Engineer: The target is a DUF3795 domain-containing protein from Methanomicrobiales: MTHLSPLLIAPCGINCGLCIAYLREKNRCPGCRTEDAGSLNAYCARCRLRQCEDRTGEYCYECAGYPCTRLKRLDKRYAKYRTSVLENLREIRERGVAEFVEQEKVRWTCPECGNILSMHRDRCLHCGRTW

The starting minibinder is: SKAKRLLKKIIDAGDKIEKALDKLKGTPEAPSPLVAFEFMDLIMNVEFAYDDGDGTTDEDLNAIKSSLKKLKKEMPKKLQPAVDTLIDKLDEIQ

Modelled complex:
């Protein structure tokens, strides 16, 4: 069973399906595209990228100012989680979100136990394998 | 300017706390990965608040400070004074 889907891909390119808040056992985040903002953690509920009014479509690359300062800062800070939102957005724009999600399953599946890895950990949440 | 200089000091202080959290990784004192992730996001929110320049900055900073106060309780005790200092700097920039 996979937890990855196009609905978990944020407009900013973050894959919410890899977030520790989505993958944890209790009080799980539903992903930032949820209609219930009260269910999000404090940062995501107030996230200016999630709530941006300049975006004209589903993803940040559909903004005339792309890539904006906020997005570049997010990209830089997520590098330690082996994630580039700019690269994700480029792949989504070039290949579509469905194909992007299939590639994410290949990249983020634990080779030992087959469970989804978290970008916020350096080991599998299920089996503990370092990766 | 003075505000930009103070912002840089705030971001630098946040970066030092992030580095300290990284050093604790794998030790009994390490906070959950969620705590480290949320702290990074709060520091990034400070940068966002100052990029907009439209008058919503104080409201955003107040929300960030409130979140930092709650998150501090889940931080390693030895880092809590540094978080308090960070909150004081956010008070100063307002």
């Amino acid at each position: 069973m996979t937890h990855l889907s196009p609905l978990l891909i944020a407009p900013c390119g973050i894959n919410c399906g890899l977030c520790i808040a989505y993958l944890r056992e209790k009080n799980r985040c539903p992903g930032c595209r949820t209609e219930d903002a009260g269910s999000l953690n404090a940062y995501c509920a107030r996230c200016r990228l999630r709530q941006c009014e300049d975006r004209t479509g589903e993803y940040c690359y559909e903004c005339a100012g792309y890539p904006c300062t906020r997005l570049k800062r997010l990209d830089k800070r997520y590098a330690k989680y082996r994630t580039s939102v700019l690269e994700n957005l480029r792949e989504i724009r070039e290949r579509g979100v469905a194909e992007f999600v299939e590639q994410e399953k290949v990249r983020w599946t634990c080779p030992e136990c087959g469970n989804i890895l978290s970008m916020h950990r350096d080991r599998c949440l299920h089996c503990g394998r370092t990766w | 300017s003075k505000a930009k200089r103070l912002l840089k000091k705030i971001i630098d202080a946040g970066d030092k706390i992030e580095k300290a959290l990284d050093k604790l990784k794998g030790t009994p004192e390490a906070p959950s990965p969620l705590v480290a992730f949320e702290f990074m996001d709060l520091i990034m929110n400070v940068e966002f608040a100052y990029d907009d320049g439209d008058g919503t900055t104080d409201e955003d900073l107040n929300a960030i400070k409130s979140s930092l106060k709650k998150l501090k309780k889940e931080m390693p005790k030895k880092l809590q004074p540094a978080v308090d200092t960070l909150i004081d700097k956010l008070d100063e920039i307002q």

Analyst: All structures and effects here come from computation rather than experiment.

Engineer: What does Leu34Arg do in the binder's second helix?

Analyst: It is predicted to be deleterious, so the starting design remains the parent. Leu34 rests against target Ile20 and Ala21, while the variant cannot be placed reliably. Added positive charge may suit this arginine-rich target poorly.

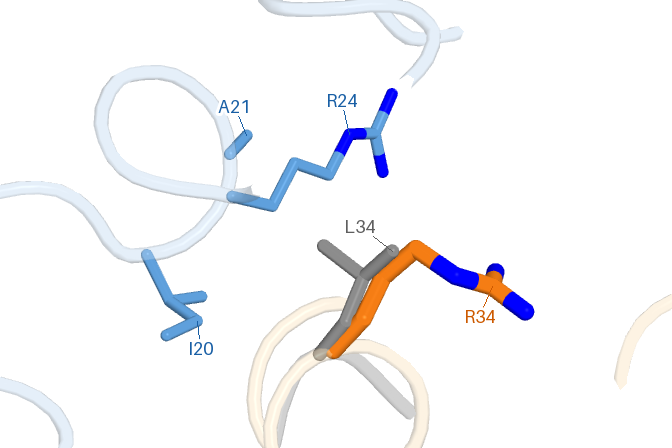
Leu34Arg overlaid on the parent's pose, with the old side chain gray, the new one orange, and target Ile20, Ala21 and Arg24 blue. Only one of the repeated predictions is pictured each time, with dashes for its possible hydrogen bonds; the text counts only contacts that most of the models share.

Engineer: And Phe37His, one turn along?

Analyst: The prediction is neutral, and the parent stays. Histidine keeps phenylalanine's contacts with target Cys19 and His120, adding contact with Ile20 and a hydrogen bond to His120. Elsewhere, binder Asp60 loses its salt bridge to target Arg48. Another flat ring seems acceptable here.

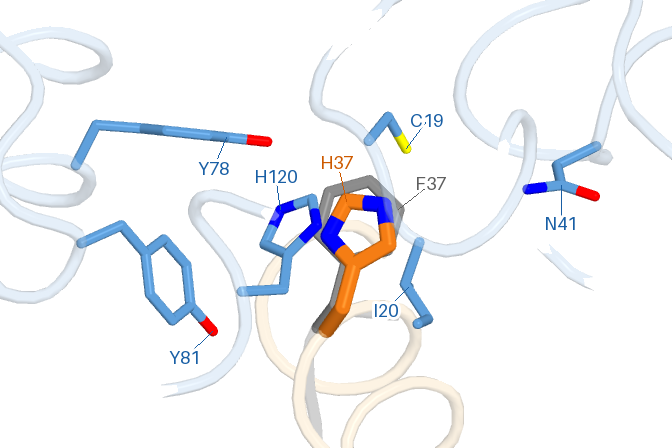
Phe37His with target Cys19, Ile20 and His120.

Engineer: What about Asp51Glu, late in that helix?

Analyst: It is also predicted to be neutral and is not kept. Asp51 touches target Thr69 and pairs with Arg73. Glutamate preserves the charge, which may suffice, though its pose is uncertain.

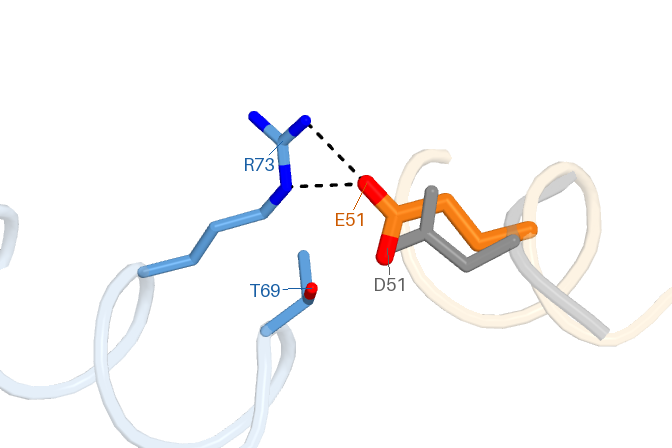
Asp51Glu with target Thr69 and Arg73.

Engineer: How does Leu42Val fare, in the middle of the helix?

Analyst: This replacement is predicted to be strongly beneficial and gives the new parent. Leucine has no consistent target contact, whereas valine meets target Tyr43. Binder Ala63 loses contact with target Arg46. These small changes hardly explain so large a gain.

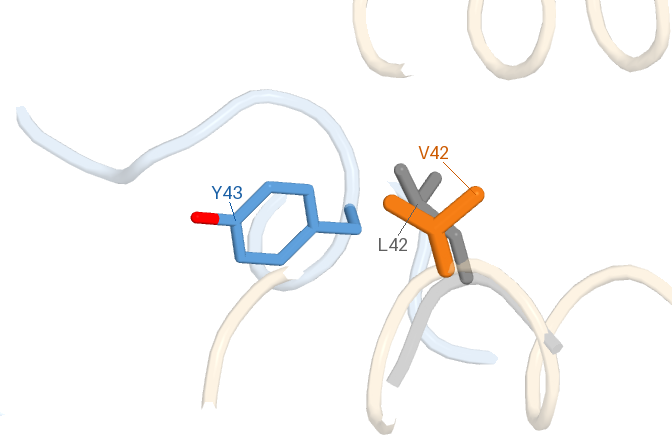
Leu42Val beside target Tyr43.

Engineer: On that parent, what does Glu47Pro do in the same helix?

Analyst: It is predicted to be strongly deleterious. Glu47 forms salt bridges with target Arg73 and Arg77, and the variant has no dependable pose. Proline removes the charge and, lacking a backbone amide hydrogen, probably disturbs the helix.

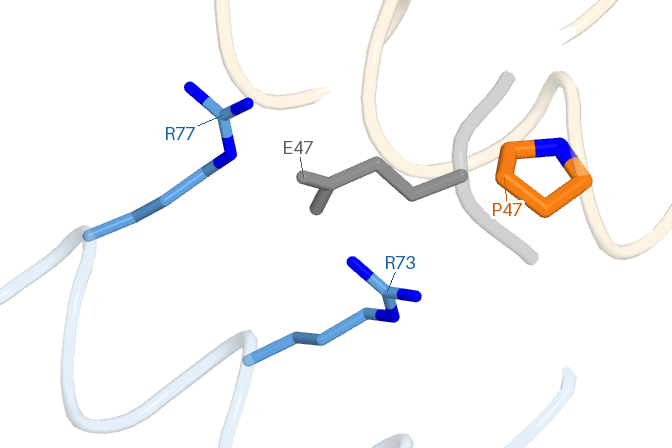
Glu47Pro overlaid on the parent's pose, with target Arg73 and Arg77.

Engineer: And Glu47Trp?

Analyst: Again the predicted effect is strongly deleterious, so Glu47 stays. The pose is unresolved, but tryptophan fits a helix more readily than proline, suggesting that losing the acid is costly in itself.

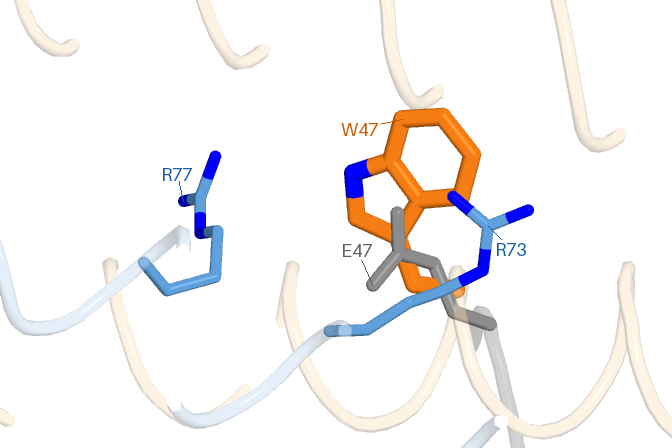
Glu47Trp with target Arg73 and Arg77.

Engineer: What about Asp15Trp, in the first helix?

Analyst: That step is predicted to be strongly deleterious and is dropped. Asp15 pairs with target Arg77, a salt bridge that a bulky, uncharged ring cannot reproduce. How the variant sits is unclear.

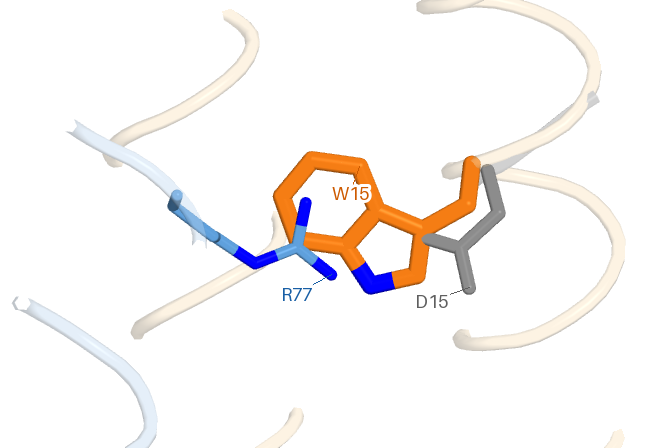
Asp15Trp overlaid on the parent's pose, with target Arg77.

Engineer: Back in the second helix, what does Val42Ala do?

Analyst: It comes out neutral in the prediction, and valine stays. Alanine gives up the contact with target Tyr43 at no evident cost. The earlier gain may therefore owe more to removing leucine's bulk than to touching the tyrosine.

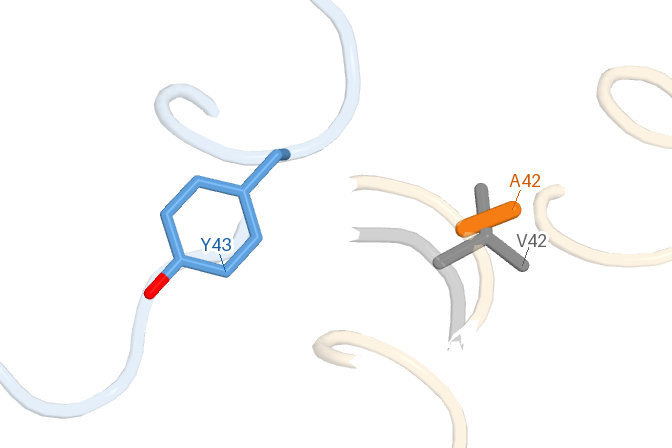
Val42Ala beside target Tyr43.

Engineer: And Phe48Lys, farther along?

Analyst: A strongly deleterious effect is predicted, so the parent stands. Phe48 lies against target Arg48, Leu49 and Arg70. The variant has no trustworthy pose, but lysine would trade a broad nonpolar face for a positive charge near arginines.

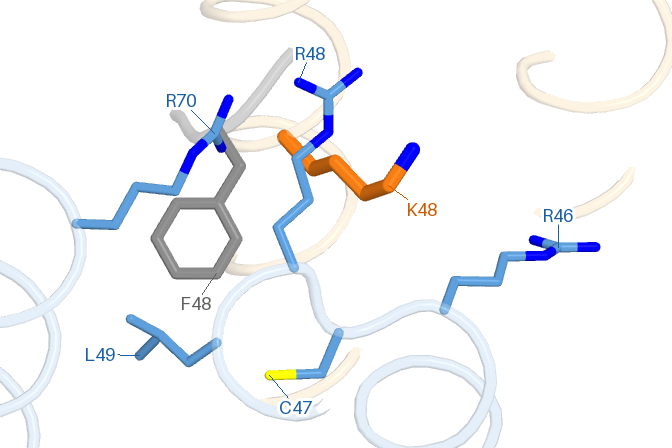
Phe48Lys with target Arg48, Leu49 and Arg70.

Engineer: What happens with Leu34Asp?

Analyst: It is predicted to be beneficial and is carried forward. Packing against target Ile20 and Ala21 gives way to a salt bridge with Arg121. Among other shifts, binder Met44 and Asn45 gain contact with target Tyr43, while binder Glu47 loses its bridge to target Arg73. A preference for negative charge at position 34 would fit both this result and Leu34Arg.

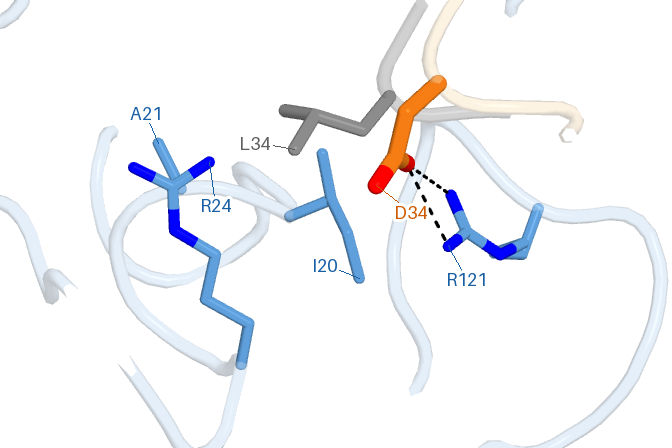
Leu34Asp with target Ile20, Ala21, Arg24 and Arg121.

Engineer: How does Asp15Gln fare on this parent?

Analyst: The prediction is strongly deleterious, and Asp15 stays. No reliable pose emerges. Since a polar amide and a large ring both fare badly, the charge pairing with target Arg77 is probably what matters.

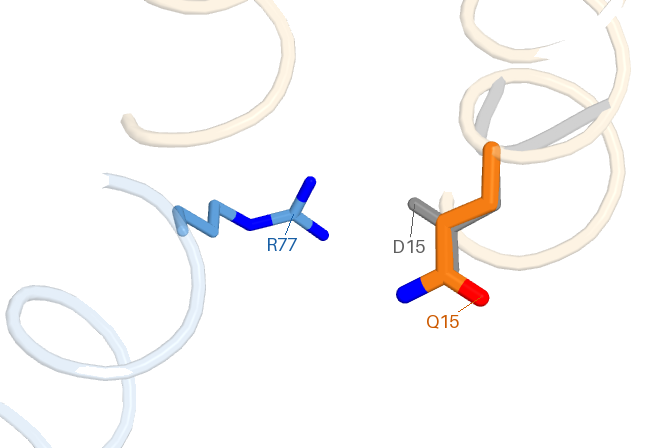
Asp15Gln overlaid on the parent's pose, with target Arg77.

Engineer: And Phe37Asn?

Analyst: It too is predicted to be strongly deleterious and is set aside. Phe37 contacts target Ile20 and His120, whereas asparagine meets Arg24 in a shifted pose. Binder Asp15 and Glu18 lose their bridges to target Arg77, and binder Lys4 approaches the like-charged target Arg73. The ring may help hold the binder in register.

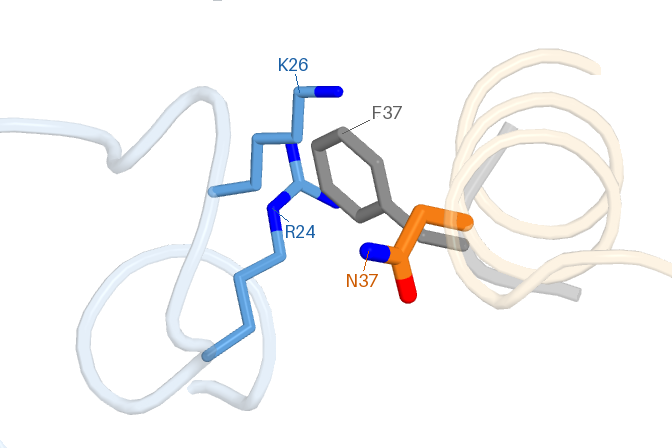
Phe37Asn with the parent overlaid on the new pose, beside target Arg24 and Lys26.

Engineer: What does Asp51Gln do?

Analyst: Its predicted effect is strongly deleterious, so aspartate remains. In this parent, Asp51 bridges to target Arg70 and Arg73. Glutamine touches both, and Thr69, but forms no ion pairs. With glutamate tolerated earlier, charge appears more important than length.

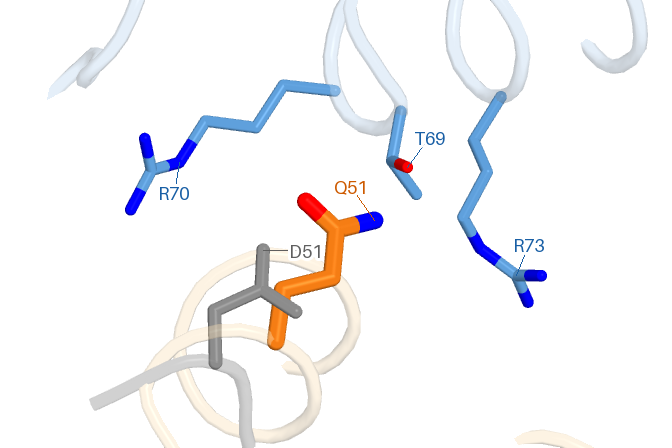
Asp51Gln with target Thr69, Arg70 and Arg73.

Engineer: What about Asp41Met, midway along the second helix?

Analyst: This step is predicted to be beneficial, and the variant becomes the parent. Aspartate touches target Tyr43, while methionine also reaches Tyr78. A flexible nonpolar chain plausibly suits these rings better than a carboxylate, which is costly to shield from water. Binder Glu38 also gains contacts with target Arg24 and Tyr43.

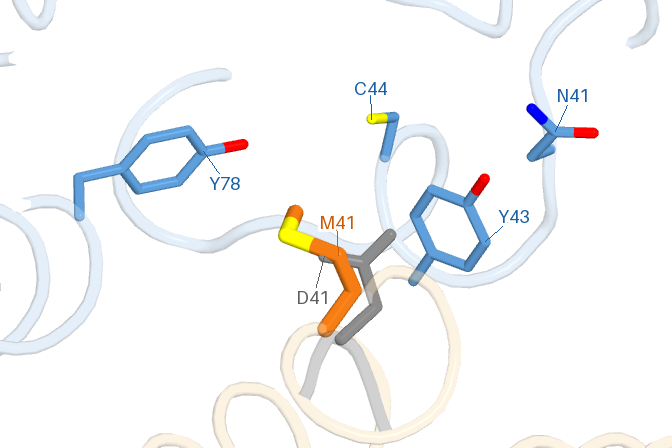
Asp41Met with target Tyr43, Cys44 and Tyr78.

Engineer: How does Phe37Asn fare with Met41 present?

Analyst: Here it is predicted to be deleterious, and Phe37 stays. The ring contacts target Cys19, Ile20, Tyr43 and His120. Asparagine hydrogen-bonds to target Tyr81 and His120, which apparently does not repay the lost packing.

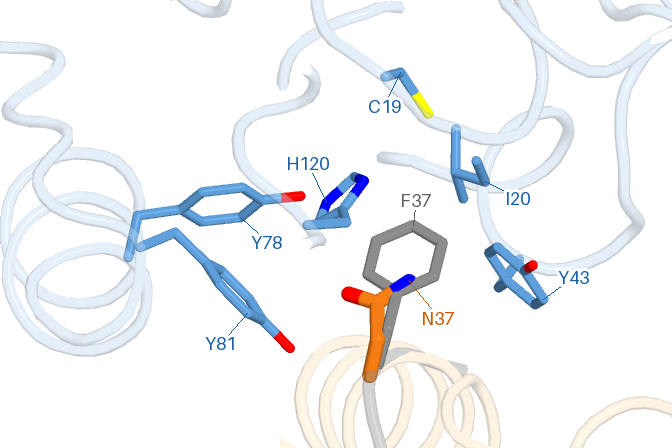
Phe37Asn with target Cys19, Ile20, Tyr43, Tyr81 and His120.

Engineer: And its neighbour, Glu38Leu?

Analyst: That replacement is predicted to be deleterious and is dropped. Glutamate pairs with target Arg24 and leans on Tyr43, while leucine finds no lasting partner. Losing those interactions probably outweighs a new contact between binder Phe37 and target Tyr81.

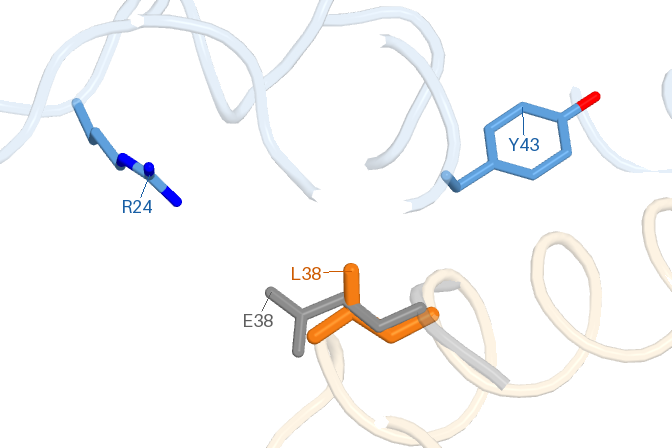
Glu38Leu with target Arg24 and Tyr43.

Engineer: What does Asp60Ala do in the third helix?

Analyst: A neutral effect is predicted, leaving the parent unchanged. Asp60 bridges to target Arg46 and Arg48, whereas alanine only grazes Arg46. The contacts do not explain why this loss is tolerated.

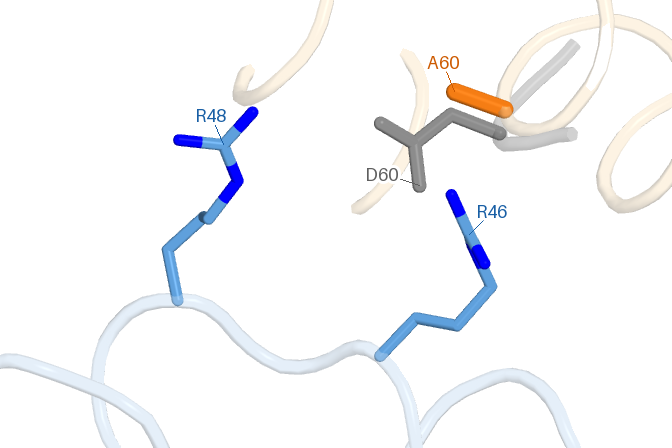
Asp60Ala with target Arg46 and Arg48.

Engineer: And Ala63Trp, a turn later?

Analyst: It is likewise predicted to be neutral and is not kept. Alanine just brushes target Arg46, while tryptophan covers Ala42, Tyr43 and Arg46. However, binder Glu38 and Asp52 lose their bridges to target Arg24 and Arg70, respectively, which may cancel the added packing.

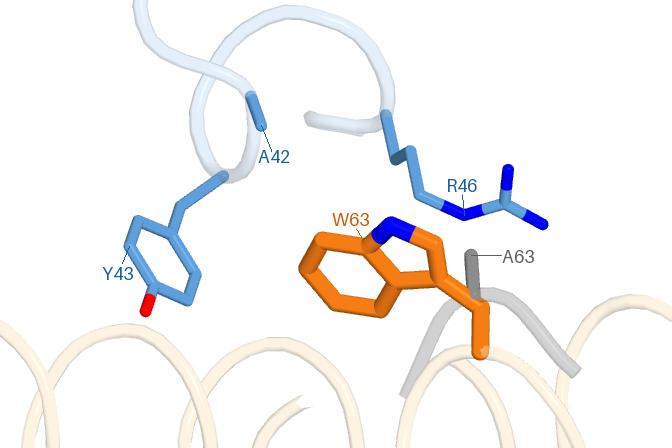
Ala63Trp with target Ala42, Tyr43 and Arg46.

Engineer: Which design is best overall?

Analyst: The one carrying Leu34Asp, Asp41Met and Leu42Val, a combination predicted to be strongly beneficial relative to the start: SKAKRLLKKIIDAGDKIEKALDKLKGTPEAPSPDVAFEFMMVIMNVEFAYDDGDGTTDEDLNAIKSSLKKLKKEMPKKLQPAVDTLIDKLDEIQ

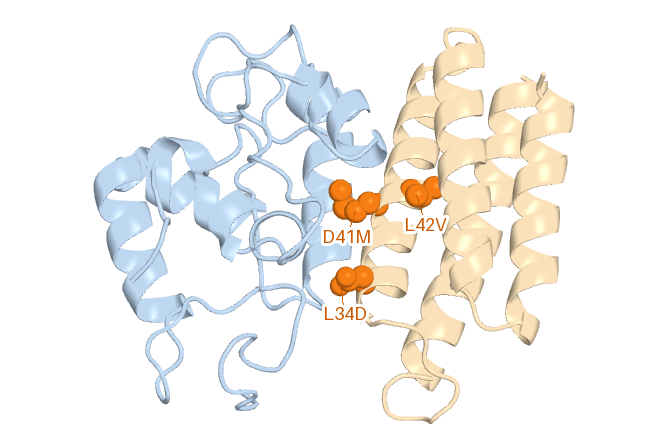
The final complex, with the target pale blue, the binder pale orange, and the Leu34Asp, Asp41Met and Leu42Val side chains as orange spheres.

Engineer: What does this target want from a binder?

Analyst: The predictions favor a second helix with a nonpolar face, bordered by acids that meet the target's arginines. On the binder, that means a ring at 37, phenylalanine at 48, and methionine at 41 against target Tyr43 and Tyr78. Binder Met40 and Met44 also contribute packing, though neither is varied here. At binder position 42, valine or alanine is favored over leucine.

Acids are favored at binder positions 15 and 47 for target Arg77, at 34 for Arg121, at 38 for Arg24, and at 51 for Arg70 and Arg73. The third helix seems more forgiving at 60 and 63. The predictions argue against neutralizing those key acids, adding positive charge at 34 or 48, putting proline at 47, or trading the ring at 37 for a small amide.